Editing a minibinder against a bacterial MPN domain protein

The target was an MPN domain-containing protein from unclassified Alphaproteobacteria, possibly just one domain of it.

Target sequence: MILLTKHQMNKILSHSEGAYPEECCGLLVGERRSGDIYVYEVHESTNIADTPVDRFEIDPQLRFDLERRMRRENLDLVGVYHSHPDGPALPSQTDIERAWESNLVWLITAVKGGNAVDLTAHILIGSELRFEETSLEIIASDCDISISDGLDFGHD

The starting design was a 66-residue minibinder: QASRFSGPAYRELFARFLALFGPGVRPGTPRYEKLQAHFDAIYEDYLSSGDDVDELRAVIADRERR

Co-folded model of the target and the binder:
Amino acid sequence: MILLTKHQMNKILSHSEGAYPEECCGLLVGERRSGDIYVYEVHESTNIADTPVDRFEIDPQLRFDLERRMRRENLDLVGVYHSHPDGPALPSQTDIERAWESNLVWLITAVKGGNAVDLTAHILIGSELRFEETSLEIIASDCDISISDGLDFGHD
Amino acid sequence: QASRFSGPAYRELFARFLALFGPGVRPGTPRYEKLQAHFDAIYEDYLSSGDDVDELRAVIADRERR
Repeated sequence: MILLTKHQMNKILSHSEGAYPEECCGLLVGERRSGDIYVYEVHESTNIADTPVDRFEIDPQLRFDLERRMRRENLDLVGVYHSHPDGPALPSQTDIERAWESNLVWLITAVKGGNAVDLTAHILIGSELRFEETSLEIIASDCDISISDGLDFGHD
Repeated sequence: QASRFSGPAYRELFARFLALFGPGVRPGTPRYEKLQAHFDAIYEDYLSSGDDVDELRAVIADRERR
């Protein structure tokens, strides 16, 4: 299970809407505990892909800045997020082909006509080179969460 | 196109960076030049911050372990 605050979710959704019709991307920093993933920081990345309308690449400068700090502060890189403009919140074949890092959760936002409508979480099963959907929990003051119900994302 | 950095440590670390961030990228392409420019900025940042190439090597090694 991966746990996000409502503020973190809204940051991801807003980034995905602002990047439309291109893919947005970013990194998630936090902690792994007892099989759960706690996100502490959402870091937006410039999408440096040559064709950002249908793929993403994280800015290596961001990656290395975070890696240096995480080594000092005992934090982990726990995930990566990106968006699919006018596509489903499911891993694409390109996502599968470019995903080589184990132990990361992948958050995917579906953006339809500039509006975020779905957010899902996936883990890479490295031995089979496939994604498996995992539980995403939005921590809010009221915990009113159905992520697959696109129209009700983070009303609070 | 050529980086202003050279030497065995630079060449080692840049090659390892390419394996992580641009597998299969060929020299002389715009993508190669883009990735090299990104790495050169990172390399310079580590040197100018008082770290040495050993710290950068350690970060790259951590990434290779995933």

The site centered on a target helix carrying nonpolar P60 and F64 among charged R63, E67, R68 and R71, with loops on either side bearing I48 and D50, and W100 and E101. All structures and outcomes here were computed rather than measured, so real binding may differ.

1. Looking at V to M at position 59, the predicted binding verdict was strongly unfavorable. V59, in the binder's third helix, had rested against the target's F64 and E67. The mutant could not be placed reliably, perhaps because long, flexible methionine fitted poorly where compact valine had sat.

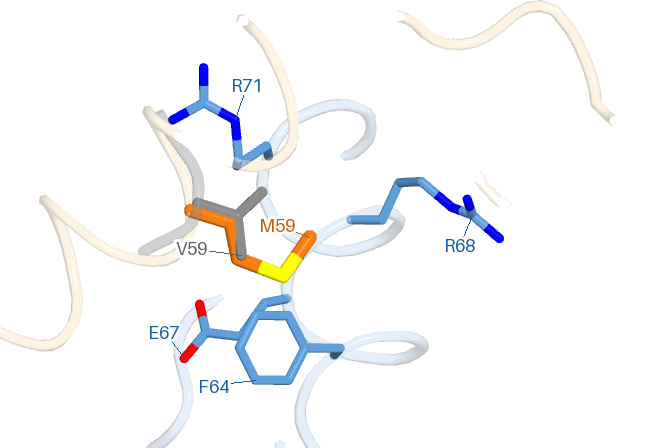
V to M at position 59 beside target F64 and E67, with the old side chain gray, the new one orange and target residues blue. Dashes in these pictures mark polar contacts in a single prediction; the discussion ignores those that don't recur across predictions.

2. Introduced into this binder, I to Y at position 42 was a major setback for predicted binding. From the second helix, I42 had covered the target's P60, Q61 and F64. No dependable complex emerged with tyrosine, whose ring and polar hydroxyl may have disrupted that nonpolar fit.

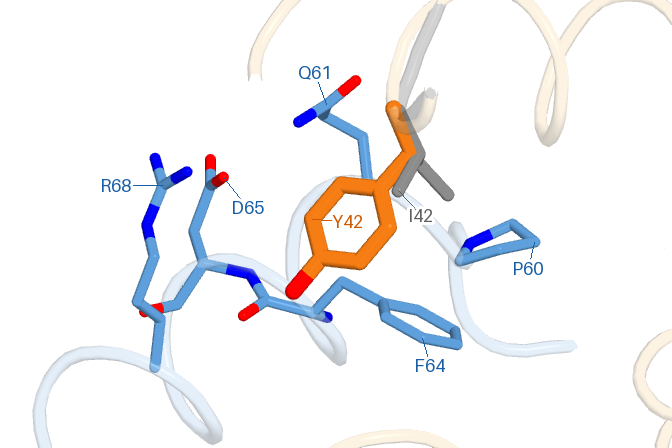
I to Y at position 42, near target P60, Q61 and F64.

3. Under F to M at position 17, modeled binding was far worse. The first-helix ring of F17 had lain against the target's P60 and F64. Methionine left the binding arrangement uncertain, suggesting that a greasy chain could not replace a flat aromatic face.

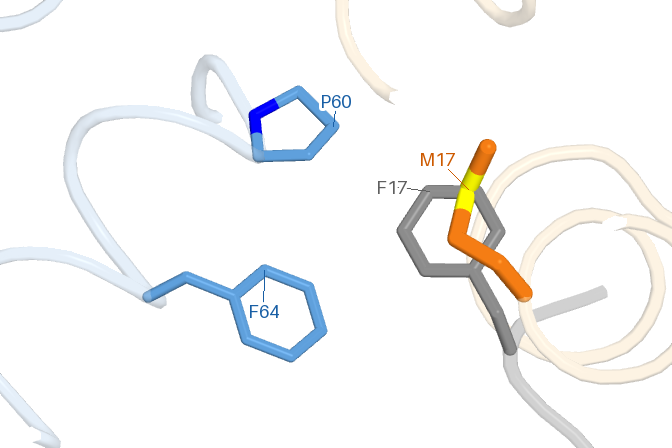
F to M at position 17, with target P60 and F64.

4. Next came K to Q at position 34 with I to M at position 42, a pair predicted to bind far more loosely than the current lead. Second-helix K34 had touched the target's I48, hydrogen-bonded to its backbone and formed a salt bridge with D50. Glutamine lacks that charge, and methionine lacks the branched shape of I42. With no trustworthy complex, neither edit could be singled out.

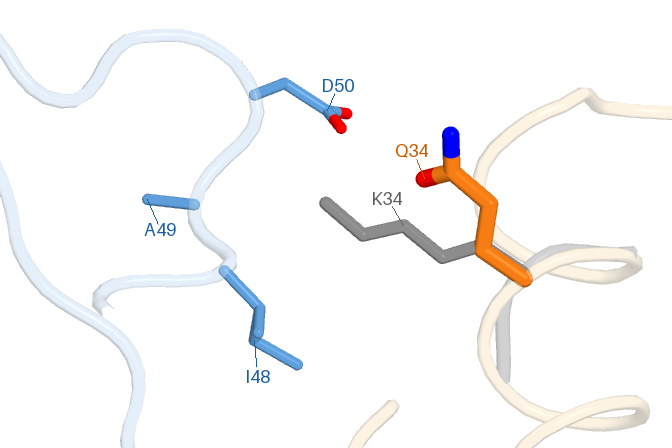
K to Q at position 34, near target I48 and D50.

5. The mutant with Y to F at position 46 was expected to bind better, and became the current lead. Second-helix Y46 had leaned on the target's R68, while phenylalanine reached F64 as well. Losing the hydroxyl plausibly let the ring settle into the nonpolar patch.

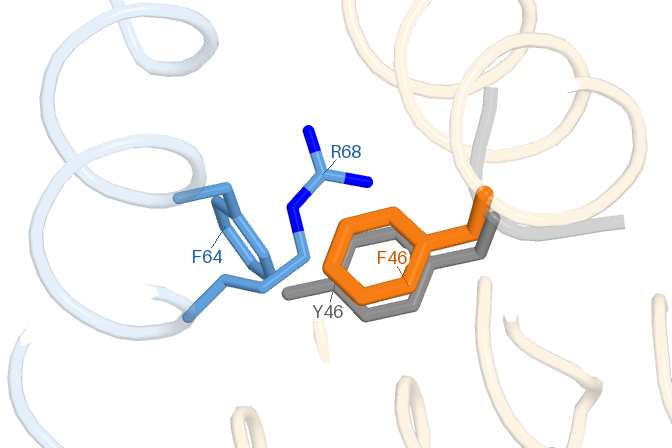
Y to F at position 46, with target F64 and R68.

6. Modeling suggested that, upon L to F at position 56, the binder lost affinity. Both side chains met the target's F64 from the third helix, so the contacts did not explain the drop. The larger ring may have crowded its neighbors.

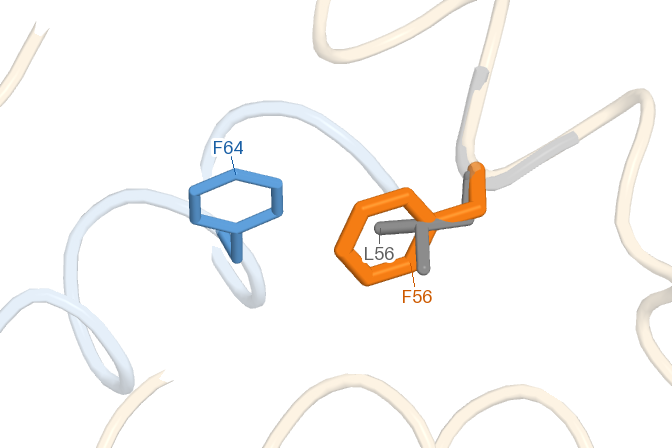
L to F at position 56, beside target F64.

7. For L to H at position 20, the computed verdict was strongly favorable, and this mutant became the current lead. First-helix L20 had only grazed the target's W100, whereas histidine lay against both W100 and E101. A polar ring probably suited this aromatic and acidic loop. Elsewhere, the binder's R63 and R66 left E101, while its V59 gained contact with R68 and its R63 with F64.

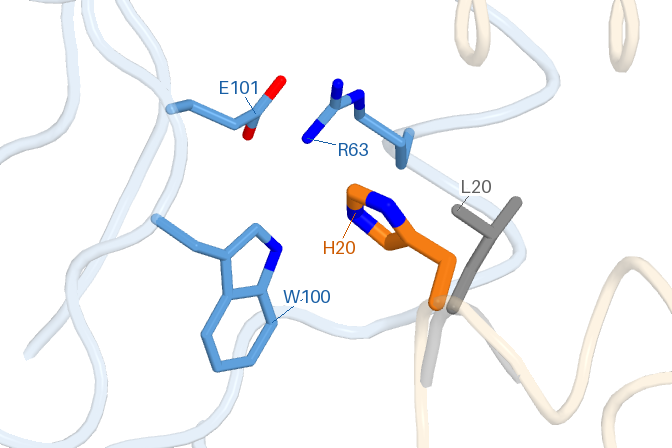
L to H at position 20, near target W100 and E101.

8. Introducing R to E at position 63 was a setback for predicted binding. The binder's third-helix R63 had formed a salt bridge with the target's E67 while sitting near the target's own R63. Glutamate reversed this, pairing with the arginine but facing E67, which the binder's D62 now also approached. Either charge seemed to meet some repulsion here.

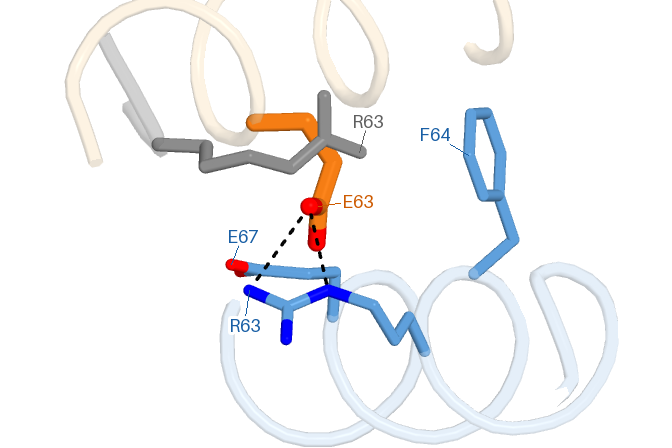
R to E at position 63, with target R63, F64 and E67.

9. Under A to P at position 2, computed binding was essentially unaffected. Neither residue made lasting contact with the target from this terminal loop, so the current lead stayed.

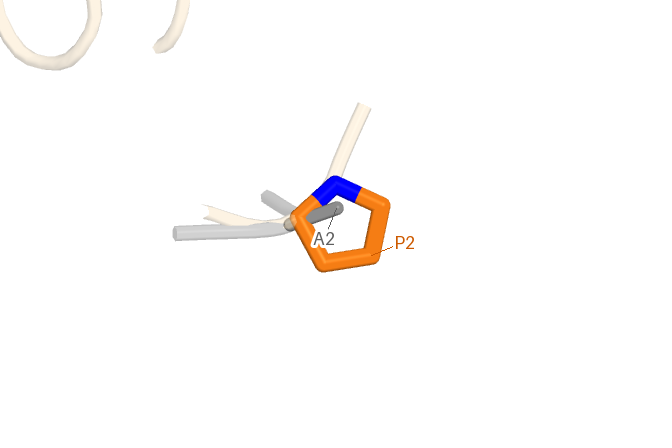
A to P at position 2, with no target residue close enough to draw.

10. Pairing E to D at position 55 with V to N at position 59 gave much looser predicted binding, and no reliable complex. In the third helix, E55 had formed a salt bridge with the target's R71, and V59 had nestled among F64, E67, R68 and R71. Aspartate shortens the reach and asparagine puts a polar group against F64, so either could have contributed.

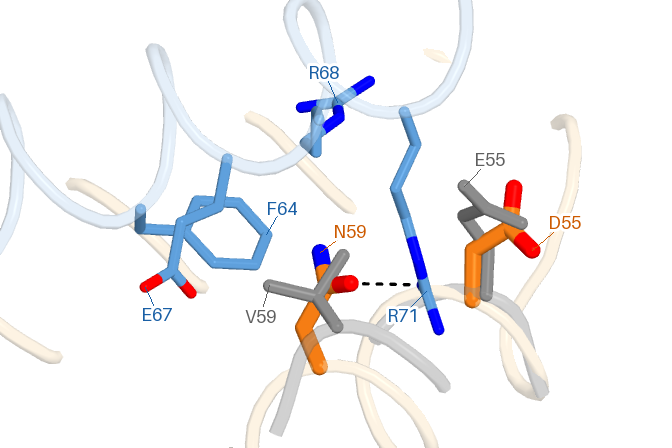
E to D at position 55 and V to N at position 59, with target F64, E67, R68 and R71.

11. The mutant with K to E at position 34 and A to R at position 58 was expected to bind far worse, and its placement was uncertain. Glutamate would face the target's D50 with a like charge, in place of lysine's salt bridge. Third-helix A58 had only brushed the target's R71, which an arginine might repel. Their effects could not be separated.

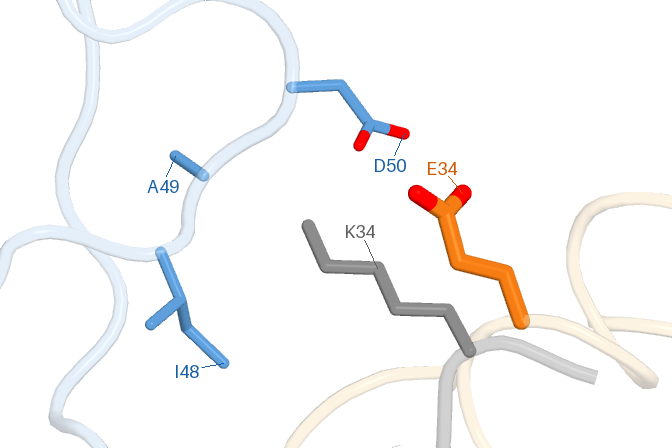
K to E at position 34, near target I48 and D50.

12. Modeling suggested that, upon L to V at position 56 and R to I at position 63, the binder gained affinity, making this the current lead. V56 drew back from the target's F64. I63 kept contact with the target's R63, F64 and E67, shedding both the repulsion and the salt bridge. The binder's H20 also gained a hydrogen bond to E101, and its R66 a salt bridge to D76. An uncharged residue between opposite charges may have helped, but neither edit was tested alone.

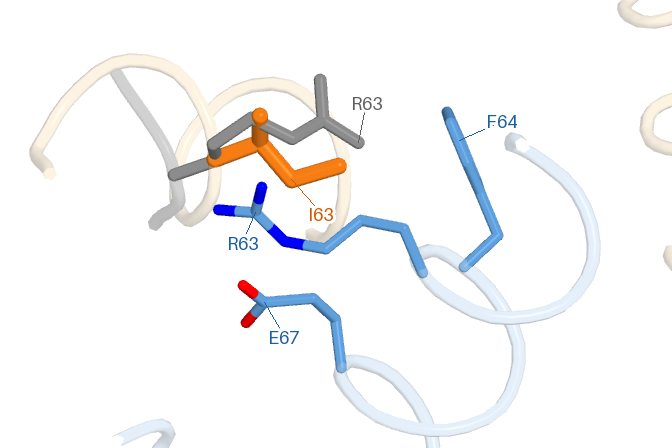
R to I at position 63, with target R63, F64 and E67.

13. Looking at F to Y at position 21, the predicted verdict was neutral, and the edit was not kept. First-helix F21 had touched the target's P60, R63 and F64. Tyrosine retained only P60, and the binder's H20 lost E101. A repulsion between the binder's R31 and the target's R98 also disappeared, possibly offsetting those losses.

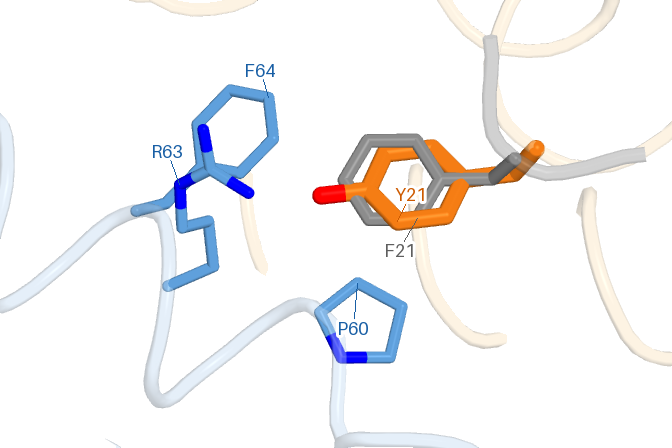
F to Y at position 21, near target P60, R63 and F64.

14. Introduced into the current lead, I to M at position 60 was a neutral change for predicted binding and was left behind. Third-helix I60 had rested on the target's F64, which methionine only skimmed, suggesting that this contact mattered little.

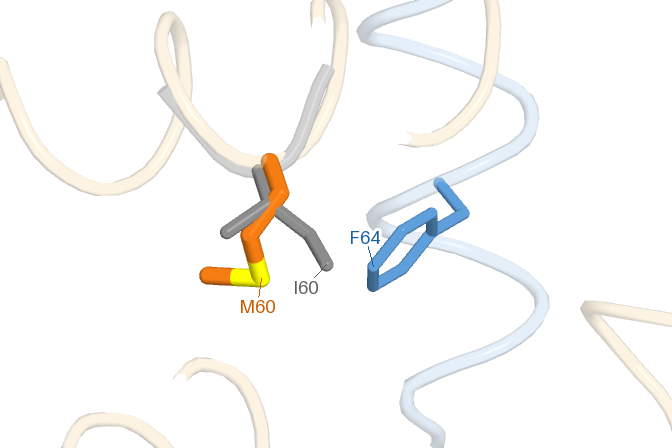
I to M at position 60, beside target F64.

15. Under H to L at position 20 and F to Y at position 46, modeled binding was worse. Both edits restored starting residues. Leucine gave up the hydrogen bond to the target's E101 and scarcely reached W100. Tyrosine kept F64 and R68 and added a hydrogen bond to the F64 backbone, but the binder's F21 slipped off the target's R63 and F64. The decline agreed with the earlier single edits.

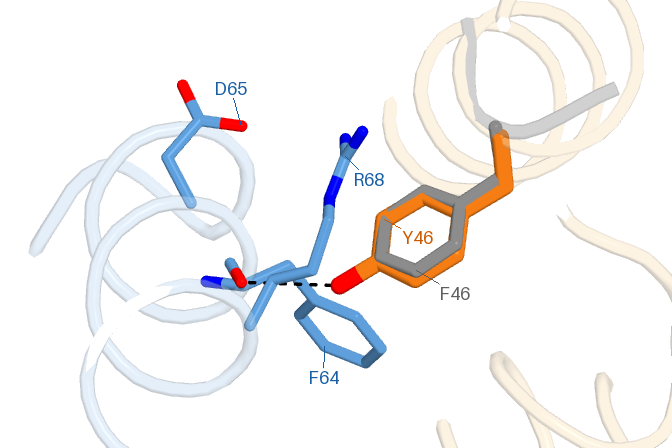
F to Y at position 46, with target F64, D65 and R68.

16. With I to V at position 60, predicted binding was probably indistinguishable from the current lead, which stayed. The smaller valine still reached the target's F64, so the missing carbon apparently cost little.

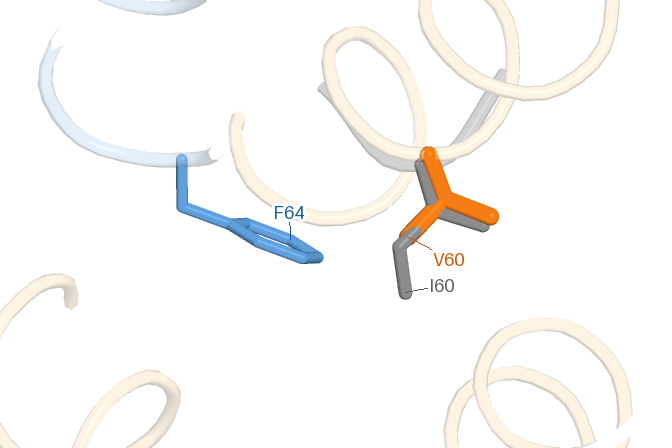
I to V at position 60, beside target F64.

17. The mutant with V to N at position 59 and I to K at position 60 was expected to bind far worse, with no credible complex. Both original residues had touched the target's F64. Putting an amide and a charge beside that ring likely spoiled the nonpolar cluster, though their shares were unknown.

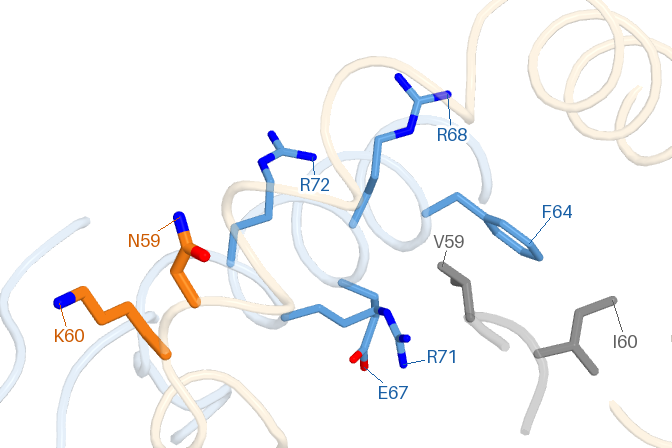
V to N at position 59 and I to K at position 60, near target F64, E67 and R68.

18. Modeling suggested that, upon D to E at position 51, the binder retained its affinity, and the edit was not kept. This loop aspartate had formed a salt bridge with the target's R68. Longer glutamate lay along R68 and paired with R72 too, but such exposed bridges may add little in water.

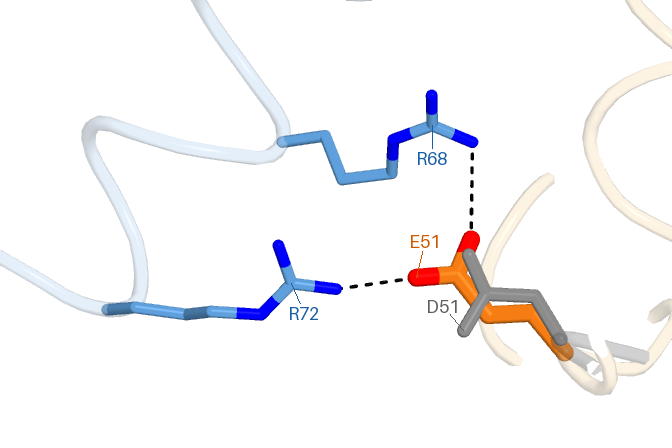
D to E at position 51, with target R68 and R72.

The best design came from mutant 12 and was predicted to bind far better than the start, with a confidently modeled interface. It carried L to H at position 20, Y to F at position 46, L to V at position 56 and R to I at position 63.

Final sequence: QASRFSGPAYRELFARFLAHFGPGVRPGTPRYEKLQAHFDAIYEDFLSSGDDVDEVRAVIADIERR

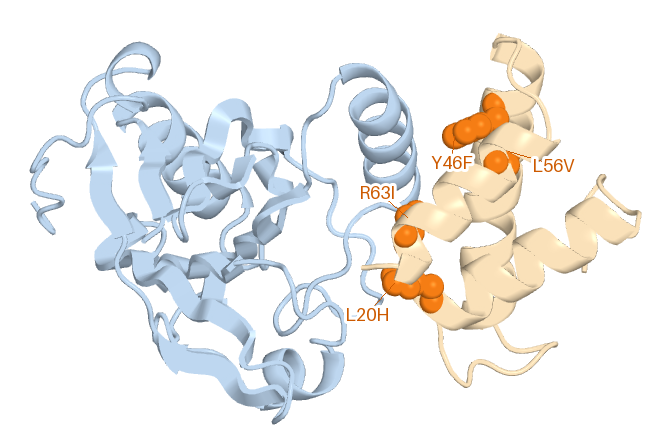
The final complex, with the target pale blue, the binder pale orange and side chains changed from the start as orange spheres.

Overall, the predictions favored a closely fitted nonpolar cover over the target's P60 and F64. On the binder, that meant aromatic F17, branched I42, compact V59 and phenylalanine over tyrosine at 46. Position 21 accepted either of those rings, and position 60 tolerated isoleucine, valine or methionine.

Around that core, the predictions favored histidine at 20, facing the target's W100 and E101, and isoleucine at 63 together with valine at 56. The binder's K34, paired with the target's D50, and E55, paired with R71, looked worth keeping, though they were changed only in double mutants. The edits to avoid were methionine at 17 or 59, bulky rings at 42 or 56, glutamate at 63 and, probably, polar side chains at 59 and 60.